Designing a minibinder against a CheY-type response regulator

The target is the two-component system response regulator RR class I (RRI)-CheY from Synechococcales, possibly a single domain of it.

Target sequence: MTSSNSSTRSNSFIFVDDDPRVRDALKAELADIGVSALILSNPFELFDNTKISDSSVIFLDLILPTMSGIDCVERLRSSGFEGFIVVVTALCDPAMREQVLAAGANDFIIKSDFFDSLETVLGKYSV

Starting binder sequence: NFFYILQSPPYQRFYARLRRIAEEEGVDVPEEVFEEEALQLFINFGSGEQGIRIFREWLDRLQ

Here is the predicted structure of the unmutated complex.
Amino acid sequence: MTSSNSSTRSNSFIFVDDDPRVRDALKAELADIGVSALILSNPFELFDNTKISDSSVIFLDLILPTMSGIDCVERLRSSGFEGFIVVVTALCDPAMREQVLAAGANDFIIKSDFFDSLETVLGKYSV
Amino acid sequence: NFFYILQSPPYQRFYARLRRIAEEEGVDVPEEVFEEEALQLFINFGSGEQGIRIFREWLDRLQ
């Protein structure tokens, strides 16, 4: 196996967060680790049908001004999206974690862990 | 409504850490402005190093 072919399997990583400082921090971290991704400010962009596929891994802020993260998860699954949905939030509330998973998310990550270990987190969802 | 977050031990520890940083750097921040920024940073980044780094940059801009 040549090294040039080892990079052919990549998920389309998508991040949704309404805060511009979060998006800027994500851009910097992704550049540092050499990963390309789509960074969205508005969850409604996910329903454009041209931005996601079943190989997508969506990292979704739970608190968004226009649509709750839980509602977004439910809508993605209702539309037939079969890819990975990972919810990211500042505080672990067991009841909220259960609601998120019941809505169809695959995982729930604390933001401090997410930002401190982004490369490791992305590695869990790479094919 | 962020009342649950404001009373949480992780947030309270984060808040105290940010106050120590502001004191160590000698930056006098009006209490209301400090409280708003601390909550916003916690919600957006949690209690980890990214939020701390952004707080220090924010303090530097106030000077």
């Amino acid at each position: 196996m040549t090294s040039s072919n080892s990079s052919t399997r990549s998920n389309s990583f998508i991040f949704v967060d309404d805060d511009p400082r979060v998006r800027d921090a994500l851009k910097a971290e992704l550049a540092d680790i050499g990963v390309s991704a789509l960074i969205l400010s508005n969850p409604f962009e996910l329903f454009d049908n041209t931005k996601i596929s079943d190989s997508s891994v969506i990292f979704l802020d739970l608190i968004l001004p226009t649509m709750s993260g839980i509602d977004c998860v439910e809508r993605l699954r209702s539309s037939g999206f079969e890819g990975f949905i990972v919810v990211v939030t500042a505080l672990c509330d067991p009841a909220m974690r259960e609601q998120v998973l019941a809505a169809g998310a695959n995982d729930f990550i604390i933001k401090s862990d997410f930002f401190d270990s982004l490369e490791t987190v992305l590695g869990k969802y790479s094919v | 409504n962020f009342f649950y977050i404001l009373q949480s031990p992780p947030y309270q520890r984060f808040y105290a850490r940010l106050r120590r940083i502001a004191e160590e750097e000698g930056v006098d921040v009006p209490e209301e402005v400090f409280e708003e920024e601390a909550l916003q940073l916690f919600i957006n980044f949690g209690s980890g190093e990214q939020g701390i780094r952004i707080f220090r940059e924010w303090l530097d801009r106030l000077q």

All structures and outcomes here are computed rather than measured, with each effect judged by comparing how predicted interfaces score.

1. What does Q40M/F42L, in the binder's third helix, do to the starting design?
Result: Predicted binding is far weaker. Gln40 originally grazes target Asp19 and Arg21, while Phe42 rests against target Ala90 and Leu91. The candidate cannot be placed reliably on the target. Leucine may cover that nonpolar patch less well than a ring, but either swap could be responsible.

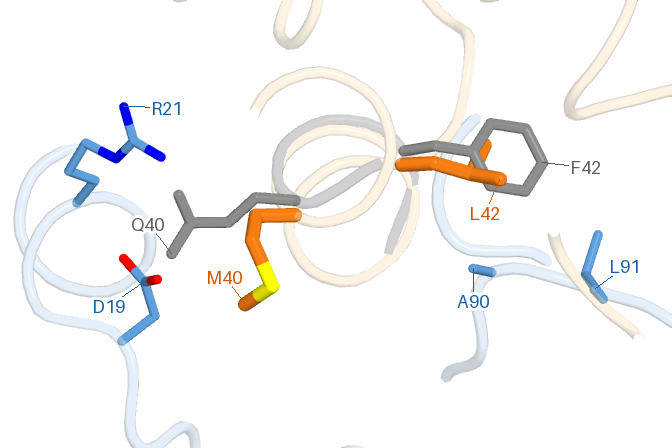
Q40M/F42L near target Asp19, Arg21, Ala90 and Leu91, with old side chains gray, new ones orange and target residues blue. Each close-up shows one of several predicted models, with close polar atoms joined by dashes; a bond that most other predictions lack is treated as absent in the text.

2. How does F45L/I54R, spanning helices 3 and 4, compare with the start?
Result: It scores far below it. Phe45 normally lies against target Arg21, Val22 and Phe115, and Ile54 also meets Arg21. The docking becomes uncertain, plausibly because leucine fills less space or because Arg54 brings a positive charge toward another arginine.

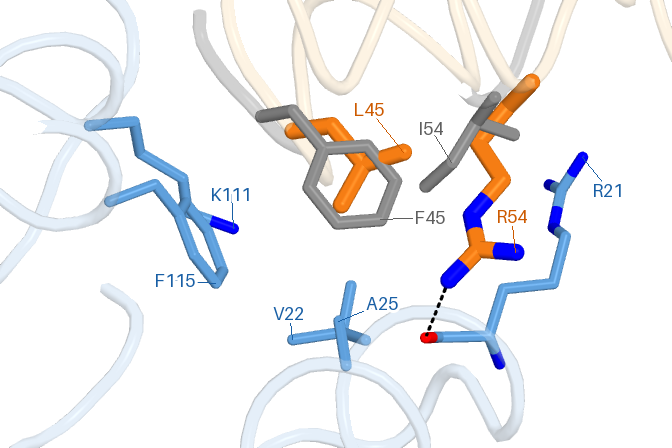
F45L/I54R with target Arg21, Val22 and Phe115.

3. What follows from E37H/I43K, both in helix 3?
Result: This candidate is expected to be a much weaker binder than the start. Glu37 had formed a salt bridge with target Arg21, and Ile43 a backbone hydrogen bond to target Lys111. No dependable binding mode remains. Histidine cannot supply the negative charge, though Lys43 may also contribute.

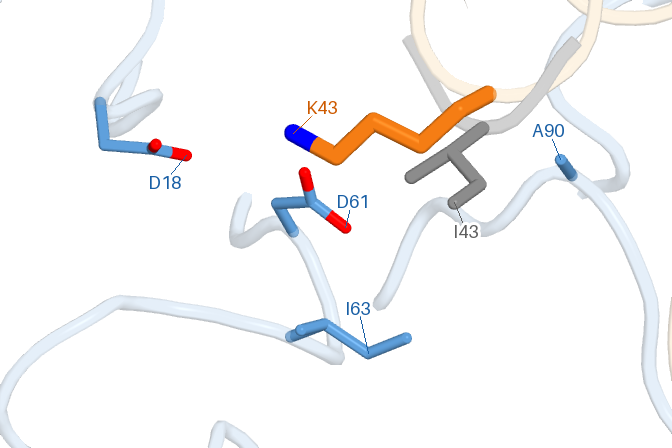
I43K beside target Asp18, Asp61, Ile63 and Ala90.

4. How does L6R/Q50L, in helices 1 and 4, fare?
Result: It scores above the start and becomes the current lead. Position 6 makes no consistent target contact with either residue. Gln50 only brushed target Ala25, Phe115 and Asp116, whereas Leu50 settles against Phe115. Binder Arg53 gains a salt bridge to target Glu29, while Ile54 leaves target Arg21. The nonpolar contact at 50 is a plausible source of the gain, though neither swap is tested alone.

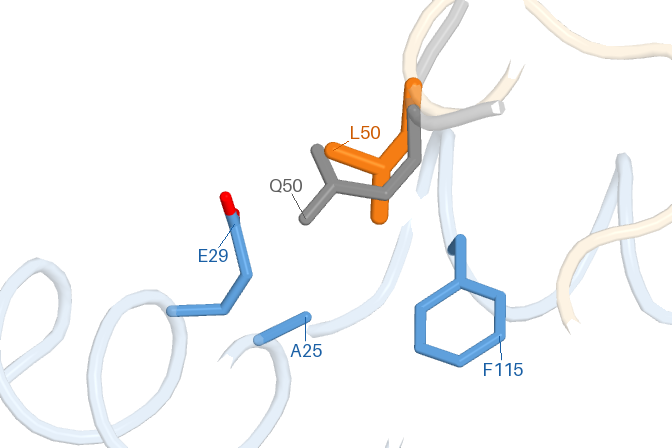
Q50L with target Ala25, Glu29 and Phe115.

5. What happens with F42Y/F45W, which alters two rings in helix 3?
Result: By the score, it is far inferior to the current lead. The two phenylalanines had covered target Ala90 and Leu91 on one side and Arg21, Val22 and Phe115 on the other. The candidate finds no trustworthy placement, suggesting that the added hydroxyl, the bulkier ring or both fit poorly.

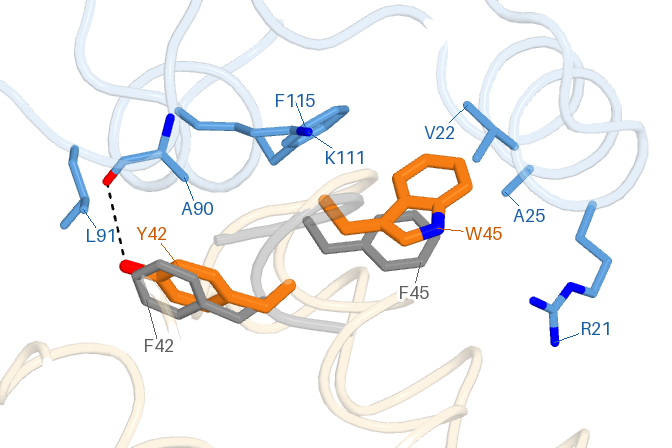
F42Y/F45W among target Arg21, Val22, Ala90, Leu91 and Phe115.

6. And if F42Y is paired with a helix 4 swap, as F42Y/R53Q?
Result: Predicted binding is weaker than the current lead's. Tyr42 keeps target Ala90 but loses Leu91, as do binder Tyr4, Ser8 and Pro10. Neutral Gln53 gives up the salt bridge to target Glu29. New contacts from binder Ile5, Ile43 and Ile54, to target Leu91, Ile63 and Arg21 respectively, apparently fail to compensate.

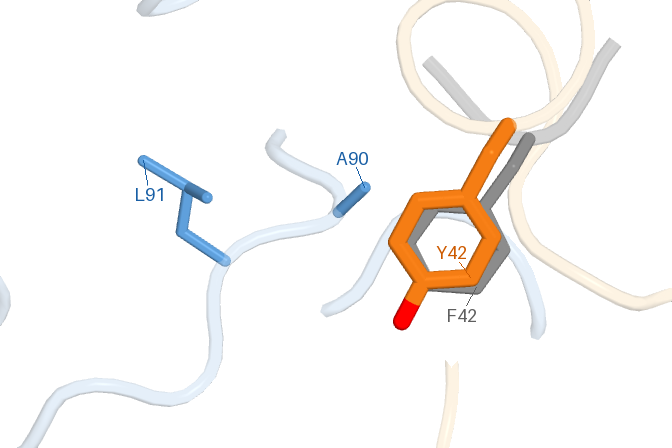
F42Y beside target Ala90 and Leu91.

7. What is the effect of F2L/S8R, in loops near the binder's N-terminus?
Result: The candidate scores below the current lead. Leu2 skims target Ile63 just as Phe2 did, and Arg8 touches target Leu91 as Ser8 did. These contacts do not explain the drop.

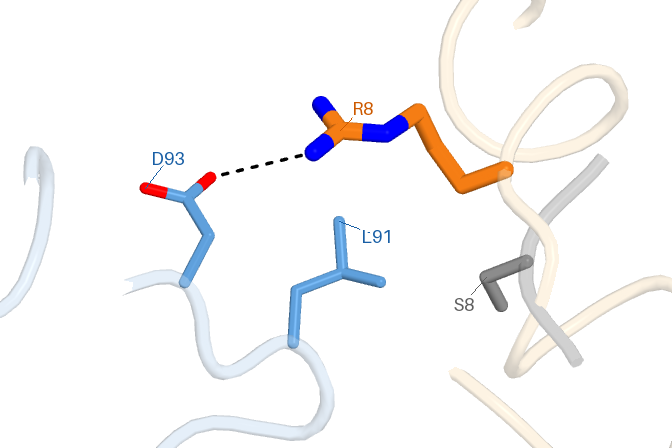
S8R near target Leu91 and Asp93.

8. How does E37Y/G46K, in helix 3 and the following loop, perform?
Result: A much weaker binder is expected. Tyrosine removes the charge that paired with target Arg21. Lysine adds a long, positive side chain where Gly46 lay lightly against target Ala90, Lys111 and Ser112. Either could account for the lack of a reliable docked structure.

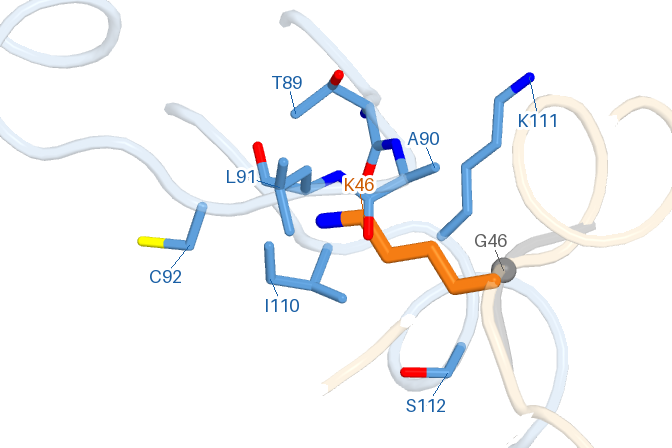
G46K, laid onto the earlier design's pose, near target Ala90, Lys111 and Ser112.

9. What does F45V, in helix 3, do on its own?
Result: It scores far below the current lead. Valine reaches only target Val22, losing Arg21 and Phe115, and binder Asn44 also loses Val22. Binder Leu50 and Ile54 pick up target Ala25 and Arg21, but the single swap suggests that the broad phenyl ring is hard to replace.

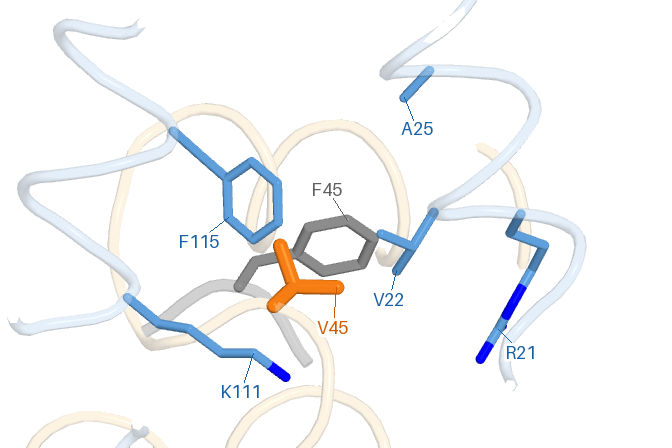
F45V with target Arg21, Val22 and Phe115.

10. What about the single loop swap S8H?
Result: It is inferior to the current lead by the score. His8 still meets target Leu91, but binder Pro10 no longer does. Together with the Arg8 candidate, this hints that a small residue suits the position.

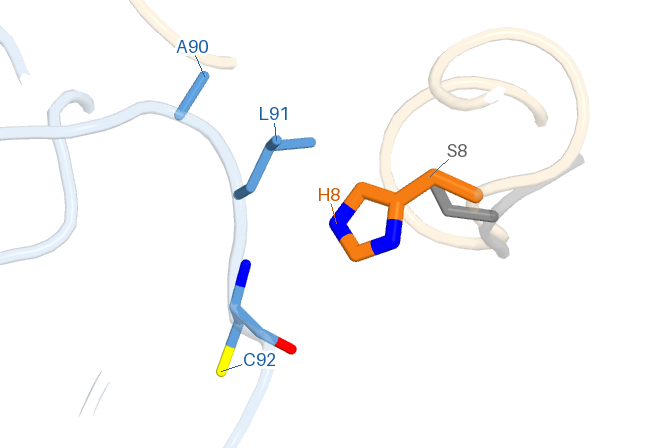
S8H near target Ala90, Leu91 and Cys92.

11. How does N44G, in helix 3, change things?
Result: Predicted binding is stronger, and this candidate becomes the current lead. Asn44 had hydrogen-bonded to target Asp19 and pressed against Asp19 and Val22. Gly44 retains only the backbone hydrogen bond to target Lys111. Lost contacts do not explain a gain, but glycine may relieve crowding or allow a backbone shape that suits the end of the helix.

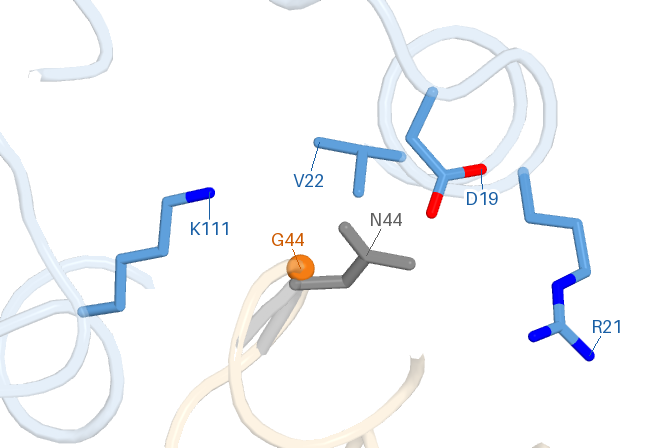
N44G with target Asp19, Val22 and Lys111.

12. Where does Y4F/G44R, in helices 1 and 3, stand?
Result: It falls far below the current lead in score. Phe4 keeps the contact with target Leu91. Arg44 keeps the backbone bond, adds salt bridges to target Asp18 and Asp19, and touches Val22. Binder Phe2 leaves target Ile63, and binder Arg61 moves away from the like-charged target Arg21. The new bridges look favorable, so contacts alone do not explain the loss. Crowding at 44 would fit the previous result, although Y4F may share responsibility.

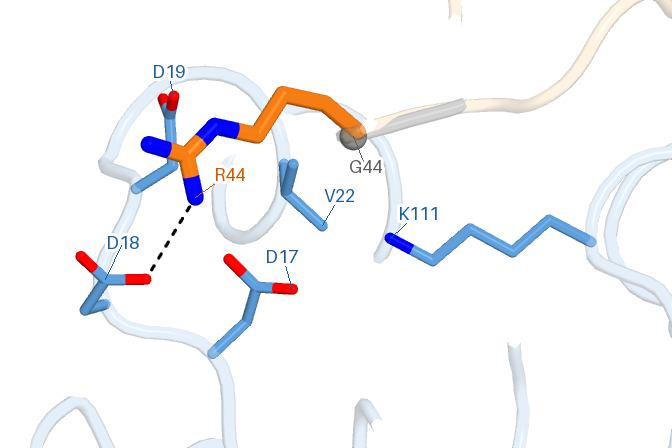
G44R among target Asp18, Asp19, Val22 and Lys111.

13. What does E37Y do by itself in helix 3?
Result: Predicted binding is much weaker. Tyr37 still lies against target Arg21 but cannot form a salt bridge. With the swap isolated, the likely lesson is that this arginine needs an opposite charge, and that touching it is not enough.

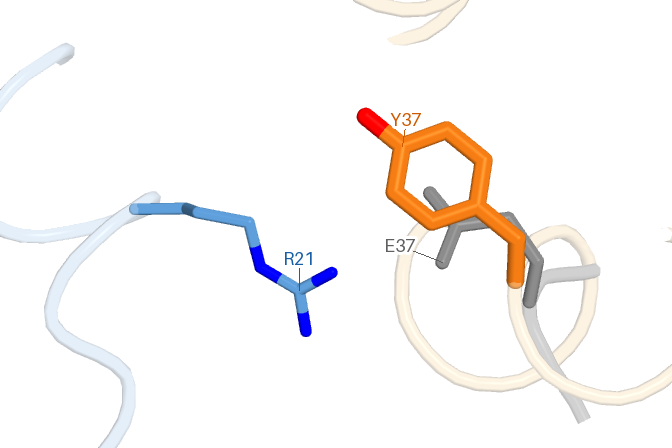
E37Y beside target Arg21.

14. How does G46M/G48S, in the loop between helices 3 and 4, compare?
Result: The candidate is expected to bind more weakly than the current lead. The glycines had made only glancing contacts. Met46 now presses on target Ala90, Ile110, Lys111 and Ser112, Ser48 meets Ser112, and binder Leu50 gains target Ala25 and Glu29. However, binder Ser8, Pro10 and Phe42 all lose target Leu91, as though the thicker loop levers the binder off that patch.

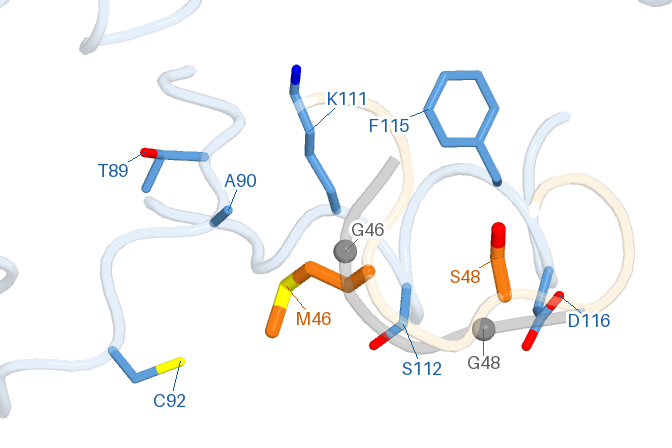
G46M/G48S near target Ala90, Lys111, Ser112 and Asp116.

15. What comes of S47G/L50F, in the same loop and helix 4?
Result: It is superior by the score and takes over as the current lead. Gly47, like Ser47, only grazes target Ser112. Where Leu50 met target Phe115, Phe50 spans Ala25, Glu29 and Phe115 and makes a backbone hydrogen bond to Asp116. The wider ring probably covers this surface better, though added loop flexibility may also help.

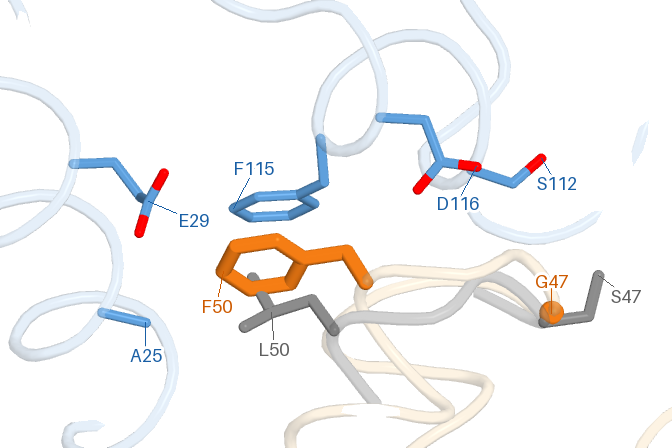
S47G/L50F with target Ala25, Glu29, Ser112, Phe115 and Asp116.

16. How does F45L/F50D, in helices 3 and 4, fare?
Result: Predicted binding is far weaker than the current lead's. Leu45 holds target Val22 and Phe115 but loses Arg21 and Ala25. Asp50 keeps Ala25, loses Phe115 and places a negative charge near target Glu29. The backbone bonds from binder positions 49 and 50 to target Asp116 disappear, along with the Arg53 salt bridge, while Ile54 regains target Arg21. Reduced nonpolar coverage and charge repulsion probably both matter.

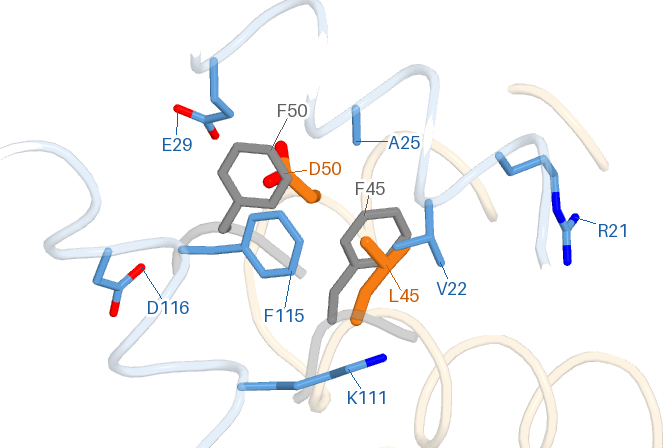
F45L/F50D among target Arg21, Val22, Ala25, Glu29 and Phe115.

17. What is the outcome of Y4K/G46I, in helix 1 and the loop after helix 3?
Result: The score is far below the current lead's. Lysine replaces the ring that rested on target Leu91, and branched isoleucine replaces the glycine beside target Ala90, Lys111 and Ser112. The binder's placement becomes uncertain. Every side chain tried at 46 accompanies a loss, though always alongside another swap.

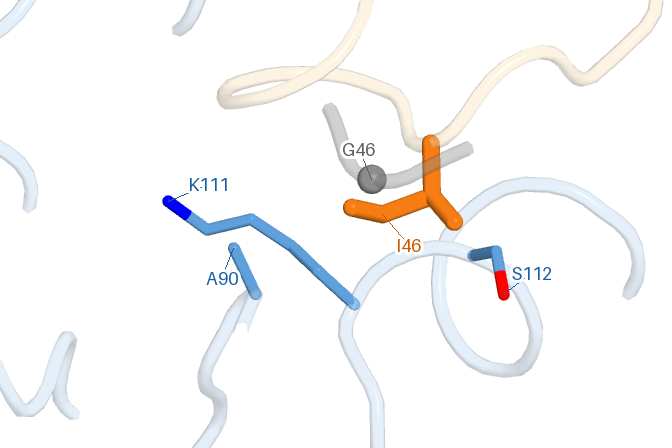
G46I near target Ala90, Lys111 and Ser112.

18. What does E49D/F50D do at the start of helix 4?
Result: A weaker binder is expected. Both positions lose their backbone bonds to target Asp116. Asp50 gives up all of the ring's nonpolar contacts and sits near target Glu29, whose salt bridge with binder Arg53 breaks. Binder Ile54 returns to target Arg21. Again, an acid at 50 appears poorly matched to this surface.

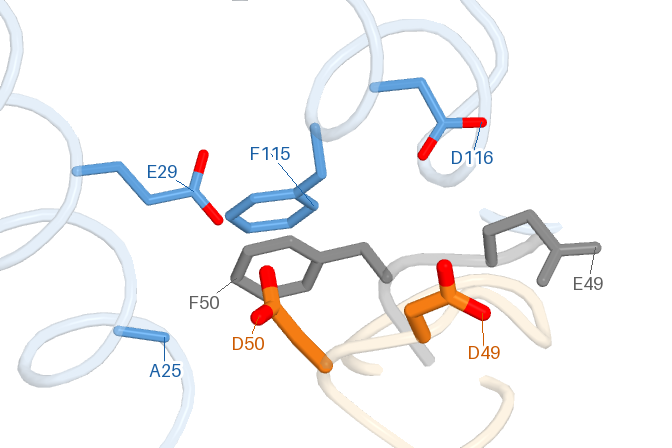
E49D/F50D with target Ala25, Glu29, Phe115 and Asp116.

19. What does E49N do at the same end of helix 4?
Result: Predicted binding is essentially unchanged, and the current lead stays. Asn49 preserves the hydrogen bond to target Asp116. Because that bond uses the backbone, the side chain's charge seems to matter little.

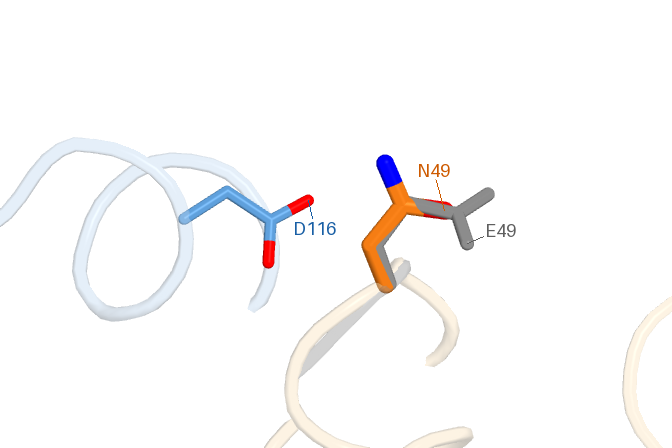
E49N beside target Asp116.

The best design overall is candidate 15, which carries L6R/N44G/S47G/Q50F relative to the start. It scores far above the starting design, and its interface is predicted with confidence.

Final sequence: NFFYIRQSPPYQRFYARLRRIAEEEGVDVPEEVFEEEALQLFIGFGGGEFGIRIFREWLDRLQ

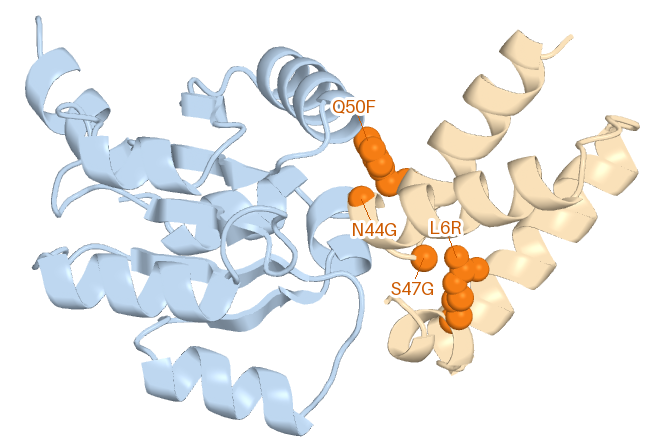
The final complex, with the target pale blue, the binder pale orange and side chains that differ from the start as orange spheres.

The predictions favor a binder with phenylalanine at both 45 and 50, together covering target Arg21, Val22, Ala25, Glu29 and Phe115. They also favor holding the target's Ala90 and Leu91 patch with binder Phe42, supported at Leu91 by Tyr4, a small Ser8 and Pro10. Opposite charges complete the fit, with binder Glu37 facing target Arg21 and, on less direct evidence, binder Arg53 facing target Glu29.

Backbone hydrogen bonds link binder positions 43 and 44 to target Lys111, and 49 and 50 to target Asp116. Glycine is preferred at 44 and appears to suit 46 to 48, while 49 accepts glutamate or asparagine. The predictions argue against shrinking Phe45, removing the charge at 37, placing an acid at 50 or adding bulk at 8, 44 or 46, even when that bulk brings new contacts.